Designing a minibinder against a cupin domain

The target is a cupin type-2 domain-containing protein from Synechococcales.

Target sequence: MWKGKEVRPKKIIRLHDEIRSDFYEQSDLSPEGLDWKKPTKKINAEVPKGRLKPMEEISDGFIDEIVNFKGTKRHVIANLGIRKAGTRVGIHVHENDGITFVLKGKGEITDFVEGSERSLNKQGDYYFMPRNVPMSASNLSGSDMTLLDLFVTDISTPLITIIEPGYPGYRNPVL

Starting binder sequence: MKEENKEEAKILRKLMFEFLKKMDPEKRKIFIKPFKIILKELGEDPEDPYFKFKDGDEIIEIKLD

Predicted complex (target, then binder):
Amino acid sequence: MWKGKEVRPKKIIRLHDEIRSDFYEQSDLSPEGLDWKKPTKKINAEVPKGRLKPMEEISDGFIDEIVNFKGTKRHVIANLGIRKAGTRVGIHVHENDGITFVLKGKGEITDFVEGSERSLNKQGDYYFMPRNVPMSASNLSGSDMTLLDLFVTDISTPLITIIEPGYPGYRNPVL
Amino acid sequence: MKEENKEEAKILRKLMFEFLKKMDPEKRKIFIKPFKIILKELGEDPEDPYFKFKDGDEIIEIKLD
């Protein structure tokens, strides 16, 4: 069992109107022109399946390492958690690129990313979380799945912004 | 946390190699120290200071530190 302090910045949740899109242009993998700021309940015209429930037992956010990439200060932040069987995260965007490593479980994670085909990810797989792209992840299996999320981030931005109305903790939609 | 997470750490080490292998060399550097720390926290002793993998006929070694 992992123990320690939560690593995620305390400013992880922001009001929509405080997000500066001119600093968070789409990554090479993000569809150009996608308006990720609008609320949505669908990805690629599909409703993601699974009970809405955040990952549980996020161990200490035990990594927050400062790196220098081409003269720019970035933070590598790692979070460890369990995606319970039958559950999913709400539709969200990341303002920074991230990677999820699937470390344990007999099932698979169904990864929904706007503009991409769904992917199935088993223990021993990883998948990319492109910035500024609506996405969601479902564990539709009967097995709890242990995931490590890793982000290369500007610490002044949130790690996750929920855009699905009705998700617990969803904040002001842009009107 | 150390002994209980050794299997997860072995899986993660392999995934880190596959991830780093496909990444541009200049970007790999930002992950070396964080990956070493993550592996140590999971109880994996990185006595081997290298991530080693084959890319075609070349063997690419990425030193942890």

Nothing here was measured in a lab: the structures and the effect of each substitution are computed predictions.

Problem: Step 1 is K27E+K33E. In the binder's second helix, K27 grazes target F69 and K33 forms a salt bridge with target E65. What does reversing both charges do?

Solution: The pair is computed to be unfavorable, with no reliable pose. A glutamate at 33 may repel target E65, though the two effects cannot be separated. The starting design remains the incumbent, the best so far.

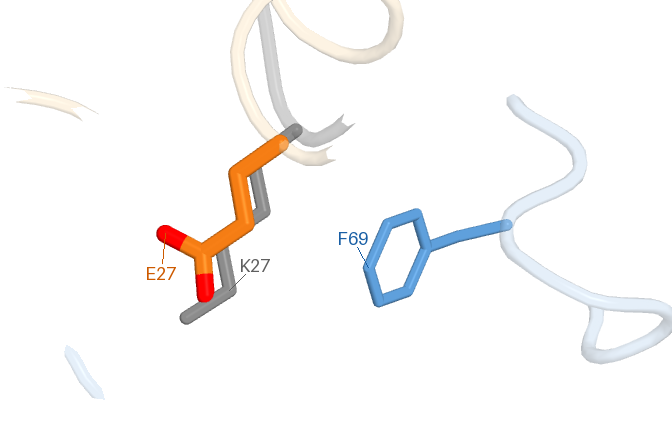
K27E near target F69, with the old side chain gray, the new one orange and target residues blue. Throughout, dashed lines are the polar contacts of just the one model drawn; the text counts only contacts that most of the models share.

Problem: Step 2 is E8N+F19Y+E26R. In the binder's first helix, E8 touches target L103 and pairs with target K104, while F19 lies against target I99, F101 and Y126. Binder E26 has no steady partner. How does this fare?

Solution: It comes out behind in the prediction, its placement uncertain, and is dropped. A hydroxyl at 19 may suit that greasy patch poorly.

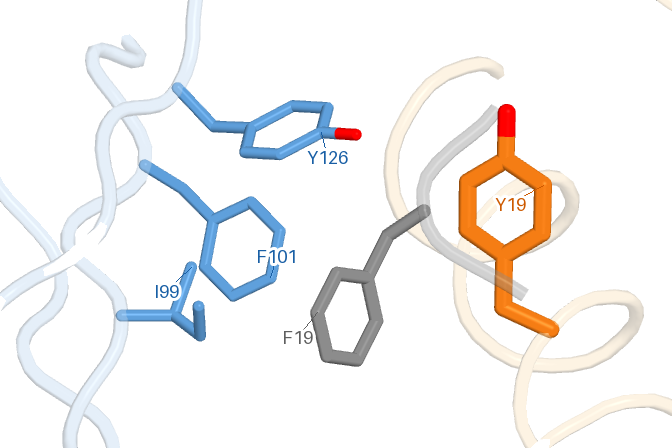
F19Y with target I99, F101 and Y126.

Problem: Step 3, E8Y+I30Y, replaces the binder's partner for target K104 and an isoleucine resting on target V67 and F69. Do tyrosines suit these sites?

Solution: Together they are computed to be unfavorable. Without a dependable pose, neither can be singled out, and the incumbent stays.

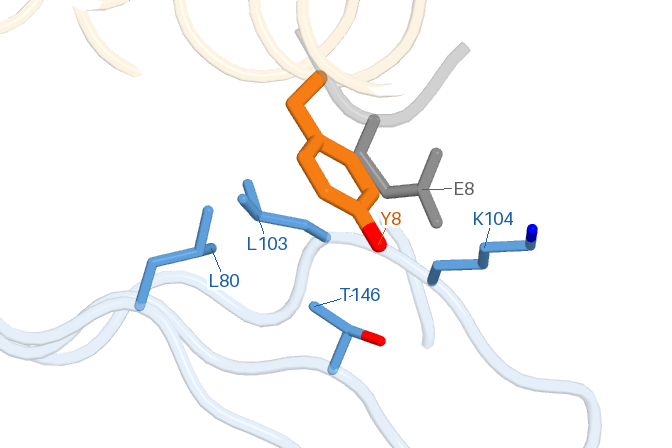
E8Y with target L80, L103, K104 and T146.

Problem: Step 4 is I38M+L42F. Binder I38 nestles against target I63, A78 and L148, while L42 makes no lasting contact. What follows?

Solution: The variant falls behind in the prediction and has no clear pose. Flexible methionine may fit less snugly than isoleucine, or the added ring may intrude. Neither is kept.

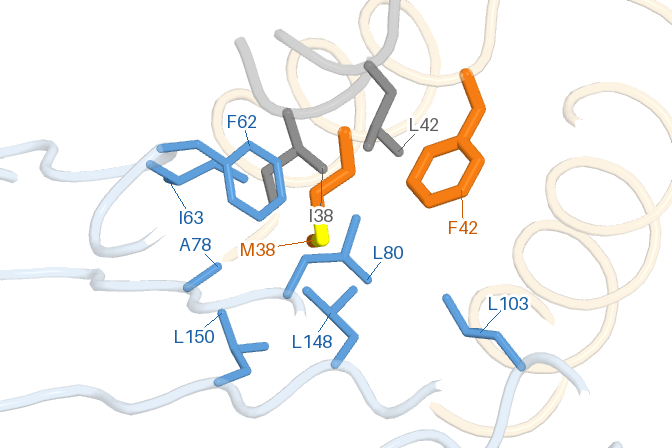
I38M+L42F with target residues including F62, I63, A78 and L148.

Problem: Step 5 is L12M+I37V. Binder L12 meets target F101, L103 and L148, and I37 meets target I63 and E65. Do these conservative substitutions matter?

Solution: They are computed to be unfavorable and are discarded. The binder cannot be placed with confidence, leaving the cause unclear.

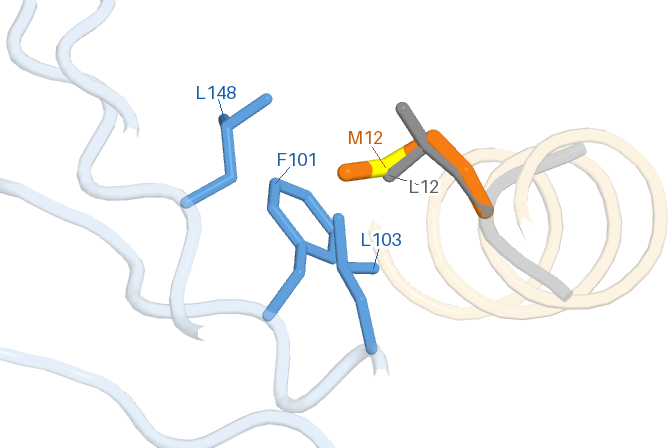
L12M with target F101, L103 and L148.

Problem: Step 6, M1F+L12A, changes the binder's unengaged first residue and trims the leucine on target F101, L103 and L148. What is the effect?

Solution: The prediction is about level, so the incumbent stays. Binder F1 reaches target I58, while A12 retains only target L103. Gain and loss may cancel.

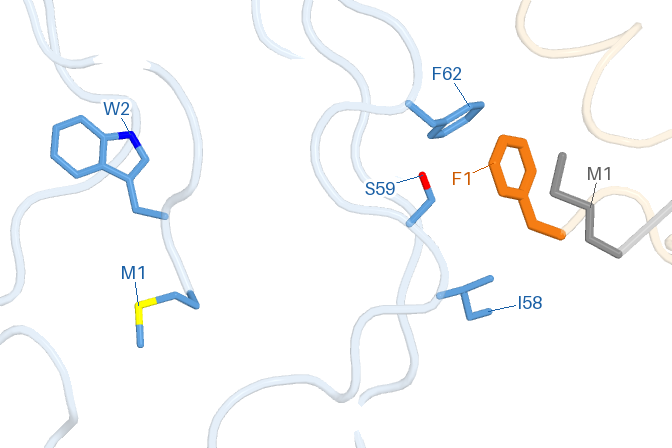
Binder M1F with target residues including W2, I58 and F62.

Problem: Step 7 is E8Y+L15S+K22N. Binder E8 pairs with target K104, L15 covers target F101, G124 and D125, and K22 brushes target Y126. How does this reworked first helix do?

Solution: It comes out far ahead in the prediction and becomes the incumbent. The pose shifts, and binder Y8 lies against target L80, L103 and T146. Binder S15 still touches target F101 and hydrogen-bonds to the target's G124 backbone, while N22 hydrogen-bonds to target Y126. Binder K33 trades its salt bridge for a hydrogen bond to the target's N68 backbone.

Small polar side chains may seat the helix better. E8Y was also in the unfavorable step 3, so its companions evidently matter.

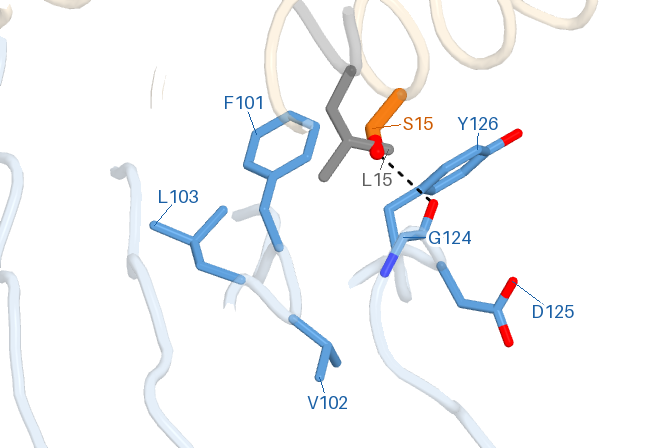
L15S with target residues including F101, G124 and D125.

Problem: Step 8 is F19L+F31K. Both binder rings touch target I99, and F19 also touches target Y126. What happens without them?

Solution: The change is computed to be strongly unfavorable, with no trustworthy pose, and is dropped. Losing aromatic surface and bringing a charge toward target I99 are both plausible costs.

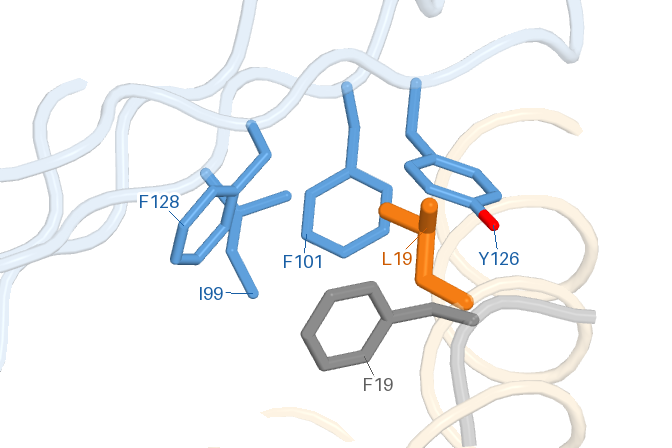
F19L with target I99, F101, Y126 and F128.

Problem: Step 9, F19I+I37N, alters the binder ring on target I99 and Y126 and the isoleucine on target I63. Where does it land?

Solution: It lands far behind in the prediction and is set aside. Binder I19 touches target I99, F101 and Y126, and N37 hydrogen-bonds to target E65. However, the pose shifts, and binder M16 leaves target F101 while K33 loses its backbone bond. The new contacts apparently do not compensate.

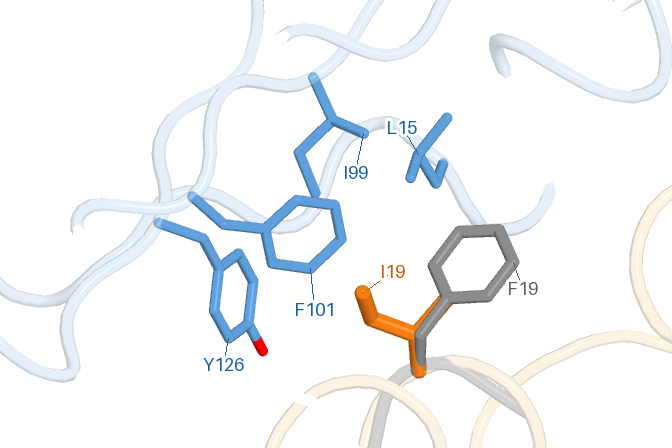
F19I with target residues including I99, F101 and Y126.

Problem: Step 10 is Y8I+S15L+F53Q. Binder Y8 rests on target L80, L103 and T146, S15 bonds to target G124, and F53 has no regular target contact. What results?

Solution: The trio is computed to be unfavorable, and the incumbent holds. In a shifted pose, binder I8 keeps only target L103, L15 regains its original packing without the hydrogen bond, and Q53 stays unengaged. This suggests that Y8, S15 or both contributed in step 7.

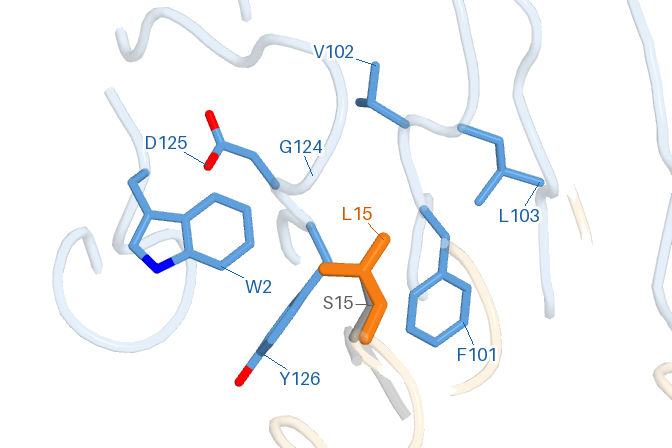
S15L with target residues including F101, G124 and D125.

Problem: Step 11 is F31Y+I37K+E41S. Binder F31 touches target I99, I37 touches target I63, and E41 lies along target F62 and I63. How does the second helix respond?

Solution: The design comes out behind in the prediction and is not kept. As the pose moves, binder Y31 meets target F23 and V152, K37 forms a salt bridge with target E65, and S41 only skims target I63. Lost packing around target I63 may outweigh the new charge pair.

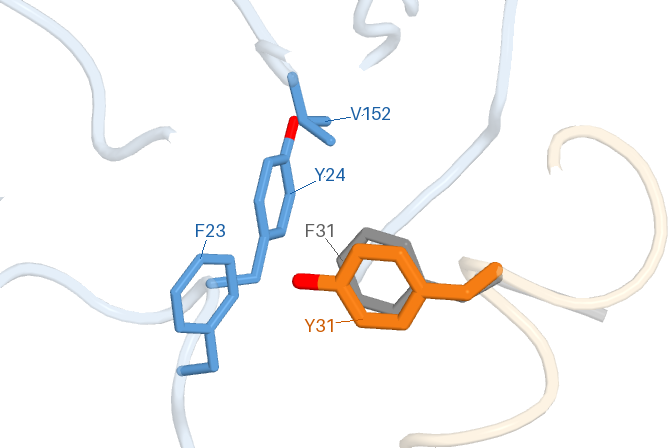
F31Y with target F23, Y24 and V152.

Problem: Step 12 is L12V+I37Y+I38M. Binder L12 contacts target F101, L103 and L148, I37 contacts target I63, and I38 contacts target A78, L148 and L150. What does reshaping them do?

Solution: It is computed to be highly unfavorable, yields no convincing pose and is discarded. Since step 6 tolerated a smaller residue at 12, suspicion leans toward 37 and 38.

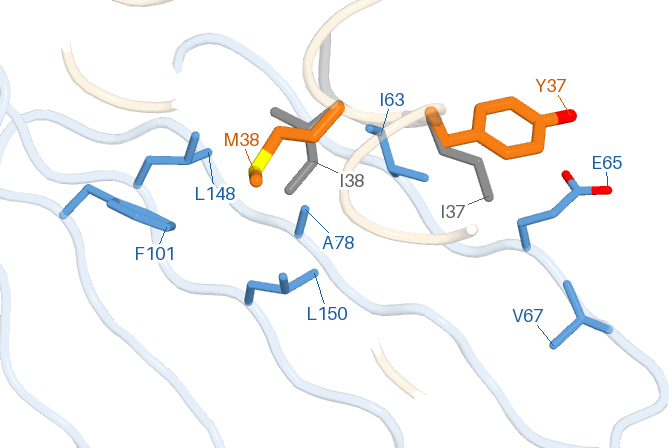
I37Y+I38M with target residues including I63, A78, L148 and L150.

Problem: Step 13, I37Y+E41M, replaces the binder isoleucine on target I63 and the glutamate along target F62 and I63. What is the outcome?

Solution: The pair trails the incumbent by a wide margin in the prediction and is dropped. Binder Y37 spreads over target I63, E65 and V67, and M41 touches target G61 and I63. The pose shifts and binder L42 leaves target F62, but these contacts hardly explain so large a setback.

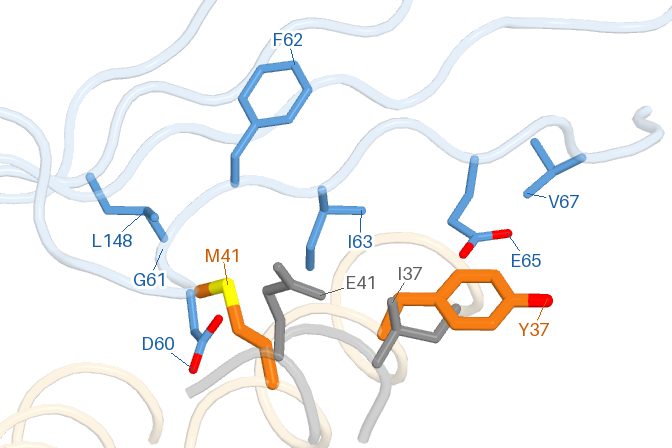
I37Y+E41M with target residues including G61, F62, I63 and E65.

Problem: Step 14 is D24N+F31Y. D24, in the loop between the binder's helices, has no steady partner, and F31 touches target I99. How do they compare?

Solution: This variant comes out ahead in the prediction and becomes the incumbent. Binder N24 hydrogen-bonds to target D17, Y31 spans target I99 and V152, and F19 gains target F128. Removing a negative charge probably eases the approach to target D17. F31Y also appeared in the unfavorable step 11, so its own share is uncertain.

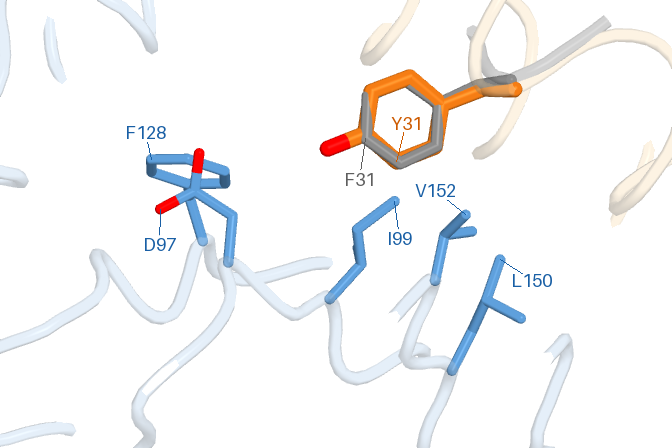
F31Y with target residues including I99 and V152.

Problem: Step 15 is Y31F+P34E+I38L. Binder Y31 touches target I99 and V152, P34 sits among target F69, V76, L150 and V152, and I38 meets target A78, L148 and L150. What follows?

Solution: The set is computed to be very unfavorable, lacks a reliable pose and is dropped. A charge in proline's hydrophobic surroundings is a likely contributor.

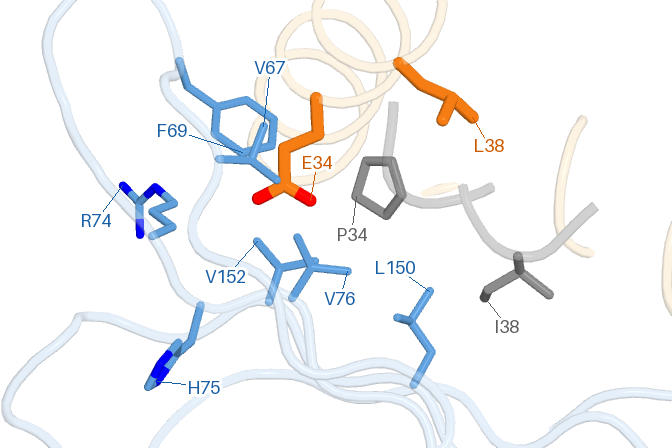
P34E+I38L with target residues including F69, V76, L150 and V152.

Problem: Step 16 is L12A+F19W+I38E. Binder L12 and I38 flank target L148, while F19 contacts target H16, I99, Y126 and F128. How does this fare?

Solution: It finishes far behind in the prediction, with no dependable placement. Glutamate probably suits the nonpolar site at 38 poorly, and tryptophan may crowd its neighbors.

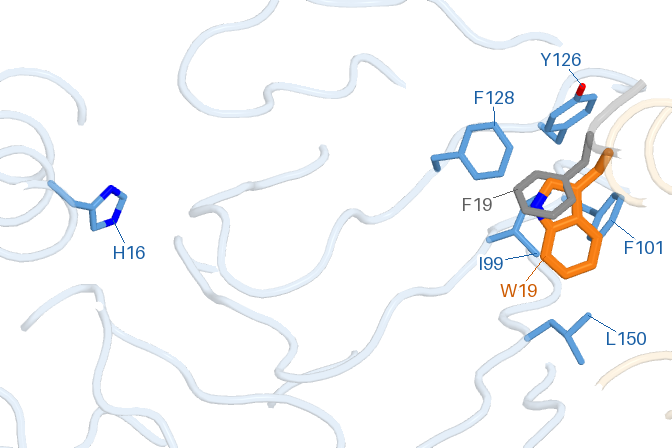
F19W with target residues including H16, I99, Y126 and F128.

The best design is that of step 14, carrying E8Y+L15S+K22N+D24N+F31Y. It is computed to be far ahead of the start, with a confidently predicted interface.

Final binder sequence: MKEENKEYAKILRKSMFEFLKNMNPEKRKIYIKPFKIILKELGEDPEDPYFKFKDGDEIIEIKLD

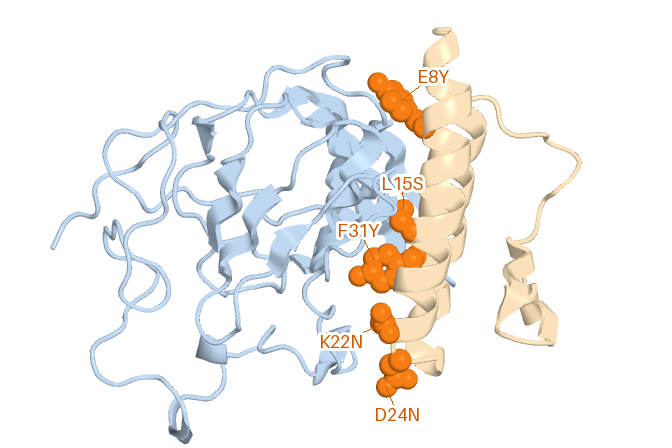
The final complex, with the target pale blue, the binder pale orange and side chains differing from the start as orange spheres.

The predictions favor a hydrophobic core against the target's strands: binder L12 on target F101 and L103, F19 on target I99 and Y126, P34, F35 and I38 around target L150, and I37 on target I63. Around it, they favor tyrosines at binder 8 and 31 and neutral hydrogen-bonding residues at 15, 22 and 24, near target G124, Y126 and D17 respectively. They argue against charges at binder 31, 34 and 38, and every variant replacing F19, I37 or I38 falls behind. Because substitutions always came in groups, these preferences are inferences about each position.